# Nanobody substitutions against a bacterial GTP-binding protein

The starting design was a 121-residue nanobody, modelled against a mostly helical surface of a GTP-binding protein from the Terrabacteria group. The target sequence may represent a single domain of that protein. All structures and effects on binding were computed, not measured.

Target sequence: SMQYTFTTAIDRQLFYQFIMRLPDSVLRLKGFVTFRDLPEVTYEFQYAMGLPEYGIIDKEVPLTIVIIGESLDTNRLRNQLDMIQFT

Starting design: QVQLVESGGRLVQTGGSLRLSCAASGDTSSIYFMGWFRQAPGKEREFVAAISWSDGDTYYADSVAGRFTISRDNAKNTVALQMNSLKPEDTAIYYCAAKLRYSDGEYEDYWGQGTQVTVSS

Folding the sequences together gives this model.
């Protein structure tokens, strides 16, 4: 598995593109993100079996996602997440 | 040190097309991403598009997805932004940007001087 922490709110569309392009080696993704278009809301995000699911939480938590899978290309995943972080 | 030089900005009609180019020179070996941002009068600079140097993946702001295409010129340290179906809302100064990542984990950003794109109705 790998873990990634965002330091700021991120672009919603770029994050959705990342989720929709996840390779088959990724089995689950879960964690918390905040989007720039609604920065006061933190989403609890889950992904399994190709199906994203999310809810809203009412507290401040680290903006950390955990990616779980087999034979993960962690360098490529980090590059993709870095791109989202630095926009 | 890296220098970025944009070209191609001009006045075009709504529905038109335009191609921007950005050439990078200097110590370009550490380029991690290159891309485009834009700034309209009275607004903050916003992300437009980027391409990853390591894997060639492309990324687009929602407002331009499907209309703009970023590409890398393999023979040069040059990125291009093909802008189709232009709208008055695309009027802005377009800035080329590069993010470098060094072997020690340090990052550094470089910006071009900008090129004006104006889309008339």
């Amino acid at each position: 598995s790998m873990q990634y922490t965002f330091t700021t709110a991120i672009d919603r569309q770029l994050f959705y593109q990342f989720i929709m392009r996840l390779p088959d080696s990724v089995l689950r993704l879960k964690g918390f993100v905040t989007f720039r278009d609604l920065p006061e809301v933190t989403y609890e995000f889950q992904y399994a079996m190709g199906l994203p699911e999310y809810g809203i939480i009412d507290k401040e938590v680290p903006l950390t996602i955990v990616i779980i899978g087999e034979s993960l290309d962690t360098n490529r995943l980090r590059n993709q997440l870095d791109m989202i972080q630095f926009t | 040190q890296v220098q970025l030089v944009e070209s191609g900005g001009r006045l075009v009609q709504t529905g038109g097309s335009l191609r921007l180019s950005c050439a990078a020179s200097g110590d370009t070996s550490s380029i991690y991403f290159m891309g485009w941002f834009r700034q309209a009068p009275g607004k903050e600079r916003e992300f437009v598009a980027a391409i990853s140097w390591s894997d060639g993946d492309t990324y687009y702001a929602d407002s331009v997805a499907g209309r703009f295409t970023i590409s890398r010129d393999n023979a040069k340290n040059t990125v291009a932004l093909q802008m189709n179906s232009l709208k008055p809302e695309d009027t802005a100064i377009y800035y080329c940007a590069a993010k470098l990542r060094y072997s020690d984990g340090e990052y550094e950003d470089y910006w071009g001087q900008g090129t004006q794109v104006t889309v008339s109705s």

Residues are numbered sequentially along each chain, not by an antibody scheme. In the binder's CDR1, Tyr32 hydrogen-bonded to target Asn79 and Asp82, and Phe33 lay against target Asp82 and Met83. In CDR2, Ser54 hydrogen-bonded to target Asn79, Asp55 and Asp57 formed salt bridges with target Arg76, and Ala50 and Tyr59 met target Met83. CDR3 residues Lys99 and Tyr107 rested against target Phe86, while the framework reached target Gln13, Leu14 and Thr87.

Each design was made from the current lead, the best design up to that point, and compared with it.

## 1. Y32T, S54K and D57N

Combining Y32T in CDR1 with S54K and D57N in CDR2 was predicted to impair binding greatly. The original side chains had hydrogen-bonded to target Asn79 and Asp82 and paired with target Arg76. The new design could not be placed reliably on the target, so neither a particular contact nor a single substitution could be blamed. The starting design remained the current lead.

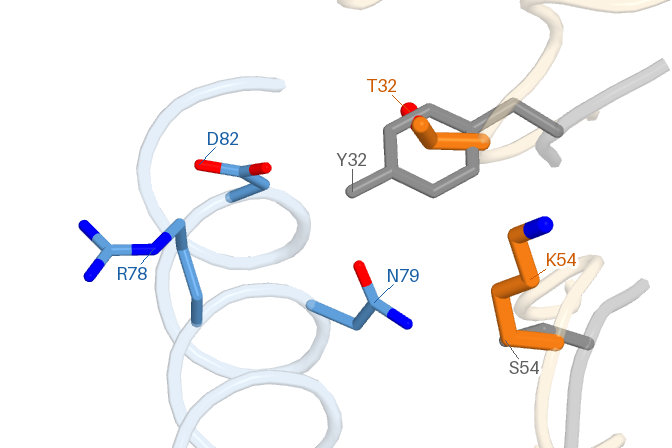
Binder substitutions Y32T and S54K, with old side chains in gray, new ones in orange, and target Arg78, Asn79 and Asp82 in blue. The close-ups each come from a single predicted structure, whose polar contacts are dashed; a bond that most other predictions lack is treated as absent in the text.

## 2. G35Y, D57Y and Y59V

With G35Y in CDR1 and D57Y and Y59V in CDR2, the design scored above the starting one and became the current lead. Binder position 57 gave up its salt bridge to target Arg76, and the tyrosine instead hydrogen-bonded to target Arg21 and lay against Arg21, Gln80 and Met83. Binder Val59 kept contact with target Leu14 and Met83, while Tyr35 only grazed the target. The framework gained hydrogen bonds to target Gln17, and binder Ser54 lost its bond to target Asn79. The individual contributions were not separated here.

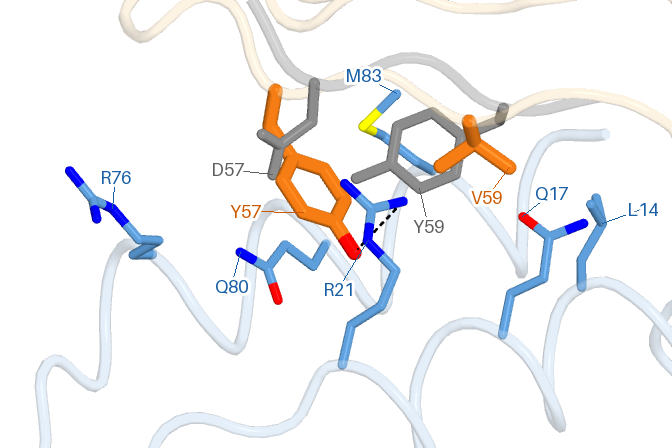
Binder substitutions Y59V and D57Y with target Leu14, Gln17, Arg21, Arg76, Gln80 and Met83.

## 3. K99R

The CDR3 substitution K99R was predicted to impair binding and was not kept. Arginine preserved the positive charge and, like lysine, lay against target Phe86. The contacts did not explain the difference.

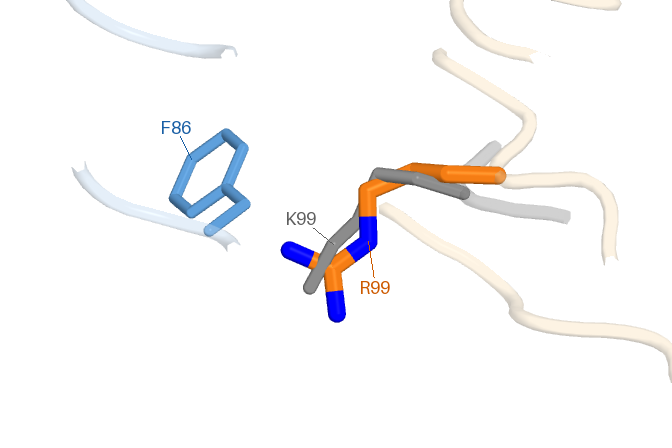
Binder substitution K99R beside target Phe86.

## 4. Y57I

The design carrying Y57I in CDR2 scored far below the current lead. Isoleucine only brushed target Arg76 and Met83, replacing neither the tyrosine's hydrogen bond nor its packing with target Arg21. The binder shifted, losing its Asp55 salt bridge to target Arg76 and its Thr58 backbone hydrogen bond to target Arg21. Hydrophobicity alone appeared insufficient here.

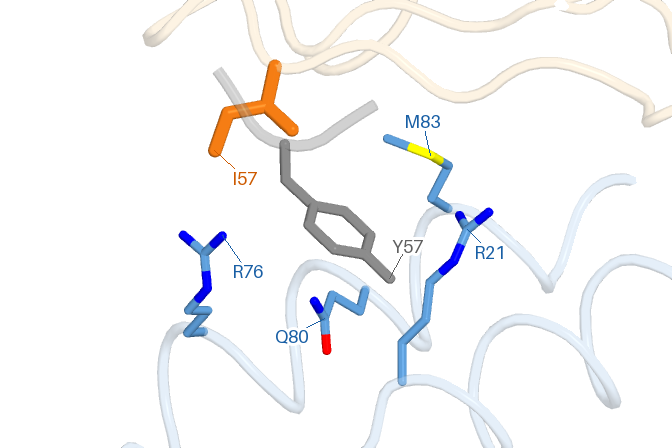
Binder substitution Y57I with target Arg21, Arg76, Gln80 and Met83.

## 5. F33Y, Y57F and Y107V

F33Y, Y57F and Y107V, one in each CDR, were together expected to give a much weaker binder. They added a hydroxyl to the ring facing target Asp82 and Met83, removed one beside target Arg21, and took an aromatic ring away from target Phe86. No dependable binding arrangement emerged, leaving the cause unresolved.

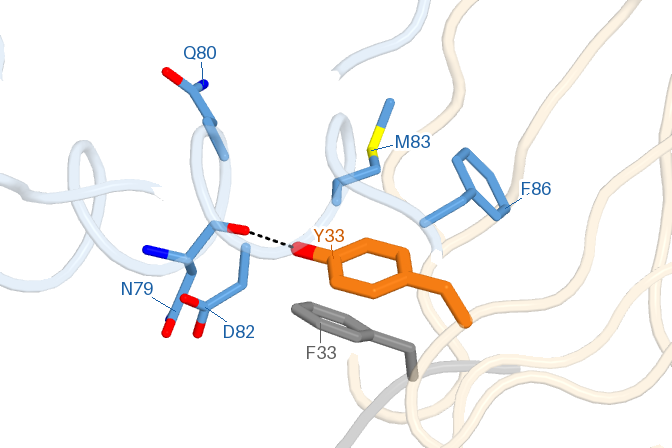
Binder substitution F33Y with target Asn79, Gln80, Asp82, Met83 and Phe86.

## 6. Y57A

With Y57A, the nanobody was predicted to bind far more weakly. Where the tyrosine had spanned target Arg21, Gln80 and Met83, alanine made no lasting contact, probably because a methyl group could not reach them. The binder moved, and new contacts from its Tyr35 and Phe37 to target Phe86 evidently did not compensate.

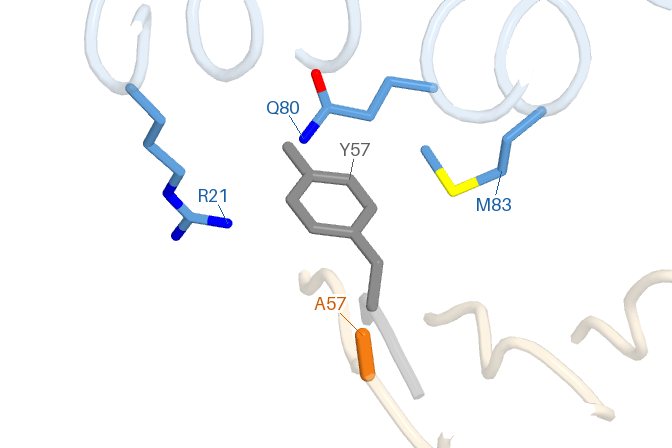
Binder substitution Y57A with target Arg21, Gln80 and Met83.

## 7. Y57T

Y57T was predicted to impair binding severely. Threonine has a hydroxyl, but holds it close to the backbone, and it did not take over the tyrosine's hydrogen bond to target Arg21 or settle against any other residue. The binder again shifted, breaking the links from its Asp55 and Thr58 to the target's arginines.

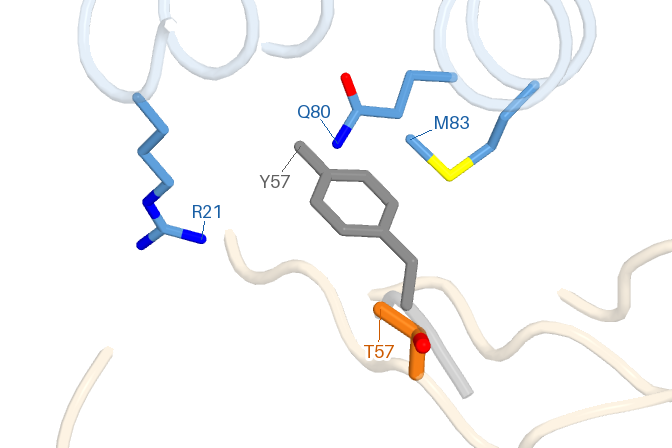
Binder substitution Y57T near target Arg21, Gln80 and Met83.

## 8. S52F

The S52F design, altered in CDR2, scored far below the current lead. Serine had lightly touched target Met83, whereas phenylalanine lay against target Asn79. The binder was displaced, and its Tyr57 lost its packing with target Arg21 and Met83. This suggested too little room for a ring at position 52.

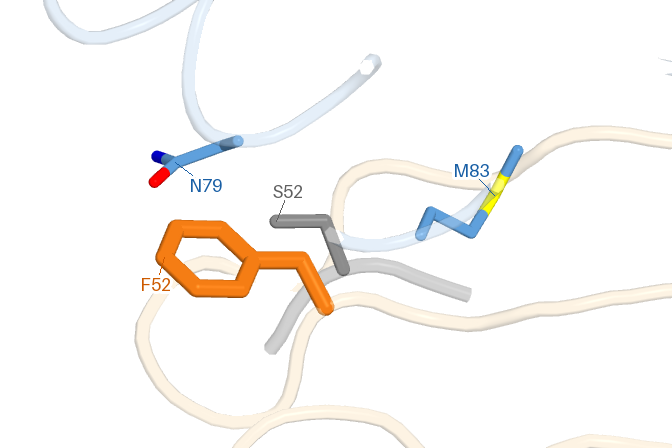
Binder substitution S52F with target Asn79 and Met83.

## 9. Y107F

Y107F in CDR3 gave a design predicted to bind worse. Without its hydroxyl, the ring contacted target Asp82 instead of Phe86, while binder Tyr35 and Phe37 picked up target Phe86. The hydroxyl may have helped position the ring, although it had shown no hydrogen bond to the target in the current lead.

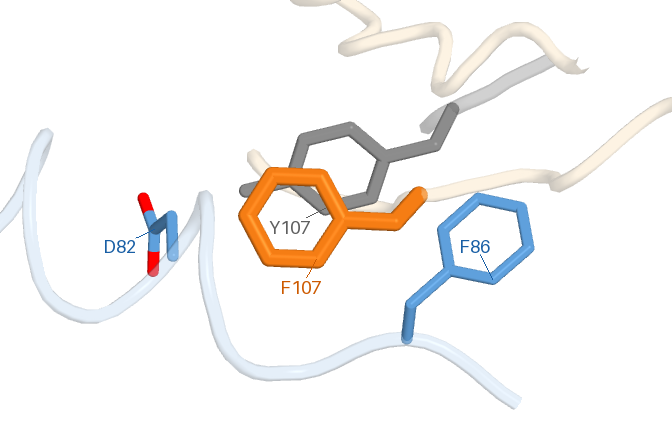
Binder substitution Y107F with target Asp82 and Phe86.

## 10. D55S

The CDR2 substitution D55S was expected to make a weaker binder. Neutral serine lost the salt bridge to target Arg76 and found no stable partner, and binder Tyr107 came away from target Phe86. The aspartate's particular pairing with the arginine probably helped hold this edge of the interface.

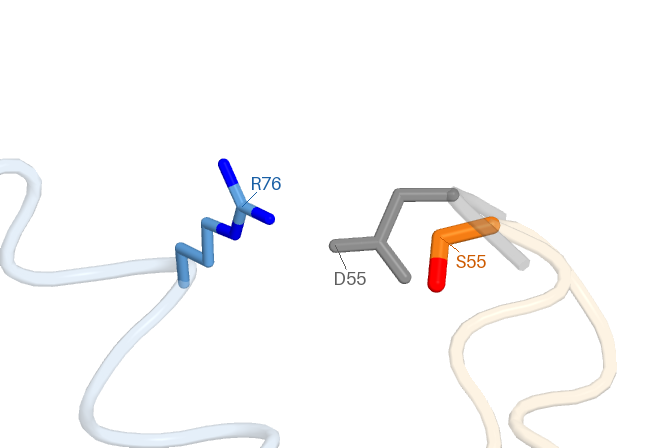
Binder substitution D55S beside target Arg76.

## 11. Y57S

With Y57S, the design was predicted to bind much worse. Serine kept none of the tyrosine's contacts with target Arg21, Gln80 and Met83, and the binder shifted. As with isoleucine, alanine and threonine, the polar links from binder Asp55 and Thr58 also disappeared, suggesting that Tyr57 helped seat the surrounding loop.

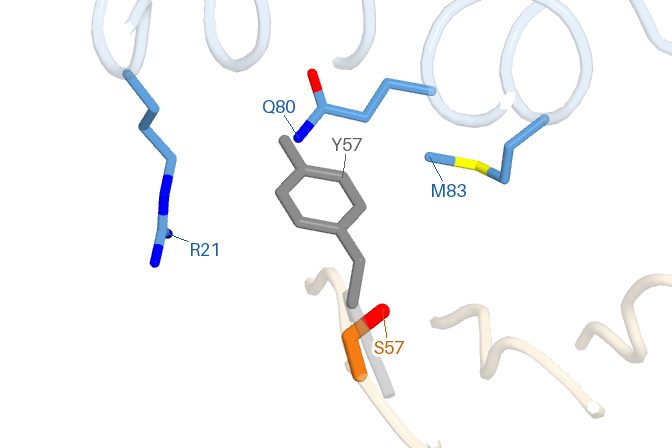
Binder substitution Y57S with target Arg21, Gln80 and Met83.

## 12. Y32D

Y32D in CDR1 scored about level with the current lead and was not carried forward. Aspartate lost the tyrosine's hydrogen bonds and packing with target Asn79 and Asp82. Among other rearrangements, binder Arg101 formed a salt bridge with target Asp82. Either the new contacts offset the loss, or the tyrosine had contributed little.

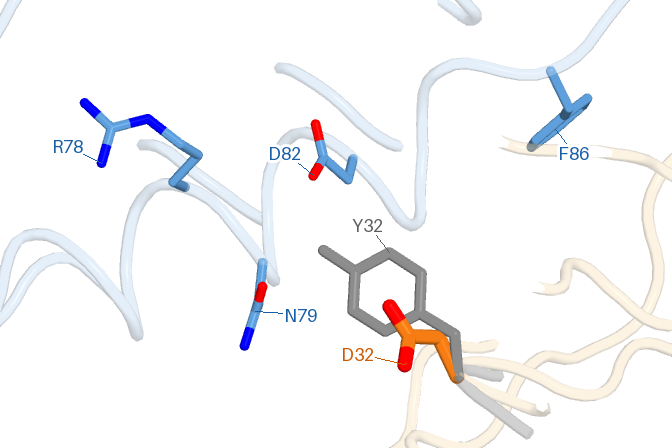
Binder substitution Y32D with target Arg78, Asn79, Asp82 and Phe86.

## 13. V59F

With V59F in CDR2, the design was predicted to bind far more tightly and became the current lead. Valine had reached only target Leu14 and Met83, while phenylalanine also met target Gln17, Phe18, Gln80 and Ile84. The larger nonpolar ring appeared to fill a largely hydrophobic pocket between the target's helices.

Elsewhere, binder Ser52 gained a hydrogen bond to target Asn79, and binder Tyr107 gained one to target Asp82. Some contacts were lost, including that between binder Tyr57 and target Met83.

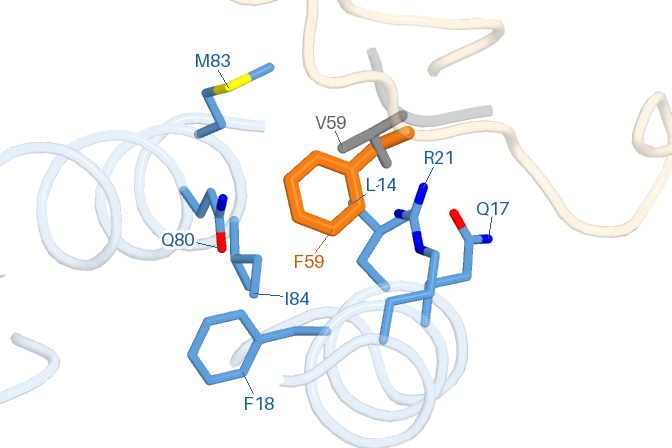
Binder substitution V59F with target Leu14, Gln17, Phe18, Gln80, Met83 and Ile84.

## 14. Y57D, F59Y and G105P

Y57D and F59Y in CDR2, combined with G105P in CDR3, scored far below the current lead. The binder shifted, and its Asp57 paired with target Arg76 in place of the tyrosine's contacts with target Arg21 and Gln80. Binder Tyr59 retained only target Gln80 and Met83 from the pocket. Neither glycine nor proline at binder position 105 consistently touched the target. Poorer pocket filling was a plausible cause, but any of the substitutions could have contributed.

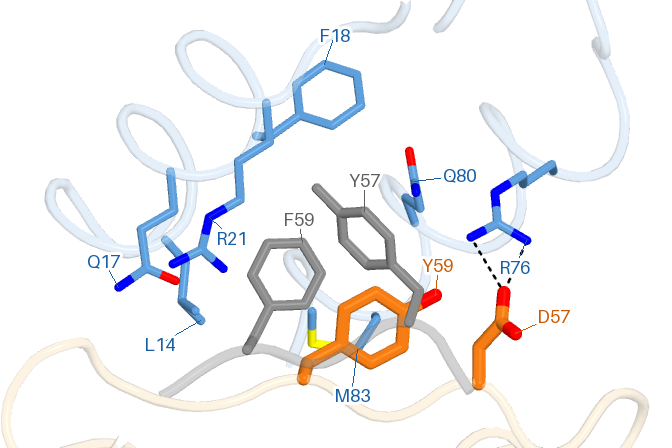
Binder substitutions F59Y and Y57D with target Leu14, Phe18, Arg21, Arg76, Gln80 and Met83.

## 15. F59E

F59E was predicted to impair binding greatly. Glutamate formed a salt bridge with target Arg21, but of the ring's former partners it kept only Met83, and the binder changed position. The charge pair apparently could not replace broad nonpolar contact.

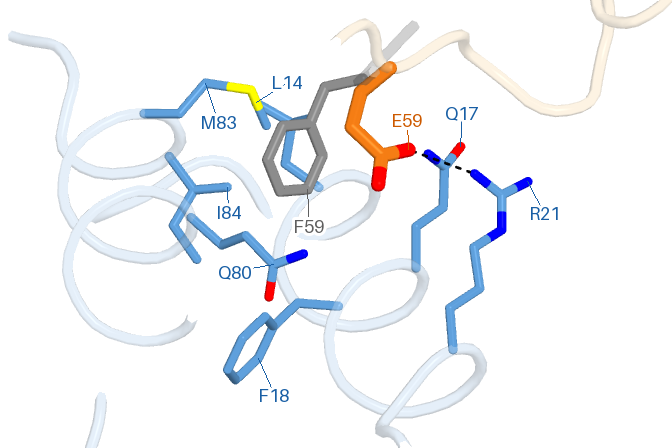
Binder substitution F59E with target Leu14, Phe18, Arg21, Met83 and Ile84.

## 16. D55E

The D55E design was expected to be a much weaker binder. Glutamate, longer by one methylene, kept both the packing and the salt bridge with target Arg76, while binder Tyr107 lost its hydrogen bond to target Asp82. These contacts did not readily explain so large a drop, but retaining the charge was not enough.

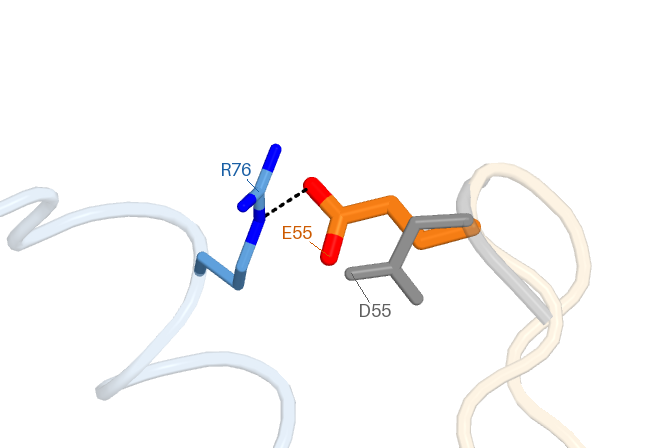
Binder substitution D55E beside target Arg76.

## 17. F59Q

With F59Q, the nanobody was predicted to bind far worse. Glutamine touched only target Leu14, giving up the rest of the pocket. The binder shifted, and its Ser52 lost the hydrogen bond to target Asn79. Because glutamine is neutral, the result pointed to loss of the ring's fit more than to an unwanted charge.

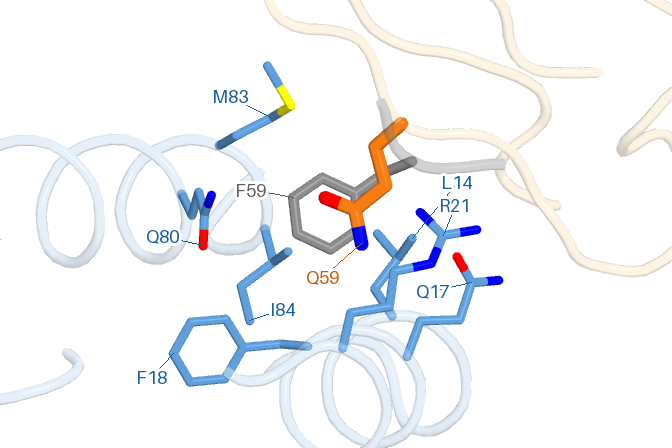
Binder substitution F59Q with target Leu14, Gln17, Phe18, Gln80, Met83 and Ile84.

## 18. F59D

F59D scored far below the current lead. Like glutamate, aspartate paired with target Arg21 and touched Met83 as the binder moved, leaving target Leu14, Phe18 and Ile84 without the ring. A short, charged side chain seemed poorly matched to those nonpolar surfaces.

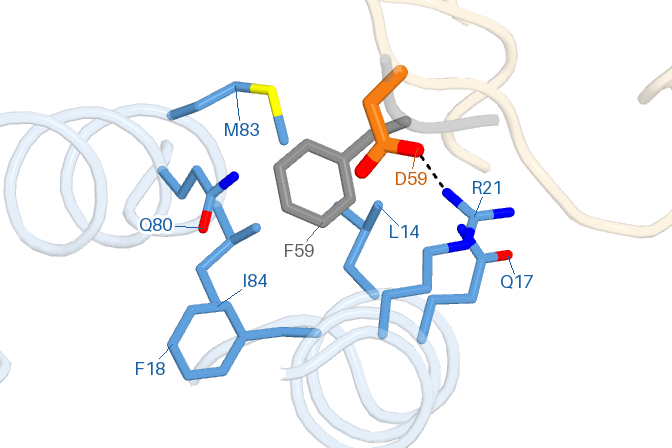
Binder substitution F59D with target Leu14, Phe18, Arg21, Met83 and Ile84.

## 19. F33I

The CDR1 substitution F33I was predicted to improve binding and was kept. Phenylalanine had contacted target Met83 and Phe86, whereas isoleucine lay against target Asp82 and Met83. Nearby, binder Tyr35 gained hydrogen bonds to the backbone of target Asp82 and Met83, although binder Lys99 and Tyr107 lost their packing with target Phe86. The smaller side chain may have let Tyr35 settle closer to the target helix.

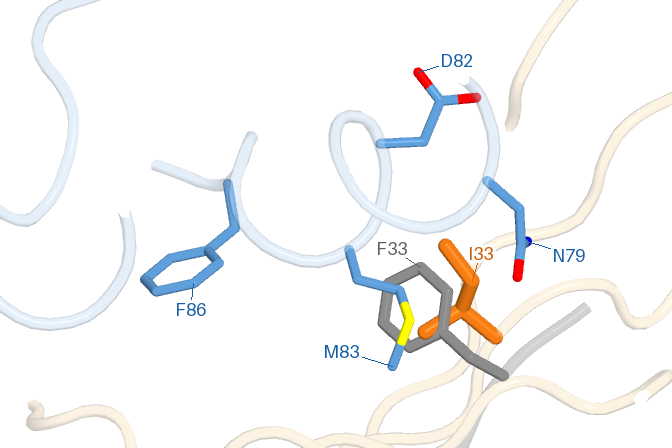
Binder substitution F33I with target Asn79, Asp82, Met83 and Phe86.

## The resulting design

Design 19 was the best overall and was predicted to bind far better than the starting design. Relative to the start, it carried F33I, G35Y, D57Y and Y59F, the last reached by way of valine. Its interface was modelled with confidence.

Final design: QVQLVESGGRLVQTGGSLRLSCAASGDTSSIYIMYWFRQAPGKEREFVAAISWSDGYTFYADSVAGRFTISRDNAKNTVALQMNSLKPEDTAIYYCAAKLRYSDGEYEDYWGQGTQVTVSS

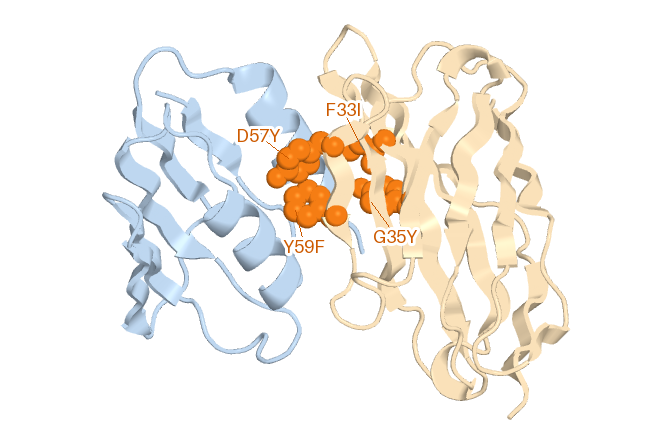
The whole final complex, with the target in pale blue, the binder in pale orange and side chains that differ from the start as orange spheres.

## What this target wants from a binder

The predictions favor an interface built around aromatic residues in CDR2. At binder position 59 they favor phenylalanine, filling the pocket lined by target Leu14, Phe18, Met83 and Ile84. At binder position 57 they favor tyrosine, which can both lie against target Arg21 and hydrogen-bond to it. Alongside these, they favor a small Ser52 near target Asn79 and Met83, and specifically aspartate at position 55, facing target Arg76.

In CDR1, the predictions prefer isoleucine to phenylalanine at position 33. Binder Tyr35 then reaches the target backbone, though its contribution was never tested alone, while position 32 tolerated aspartate in an earlier lead. In CDR3, Lys99 and Tyr107 each scored above a close chemical relative.

The changes predicted to be most harmful on their own were small or aliphatic residues at binder position 57, acidic or amide side chains at 59, a bulky ring at 52 and a longer acid at 55. At position 59 especially, the predictions favor filling the nonpolar pocket over gaining a salt bridge at its edge.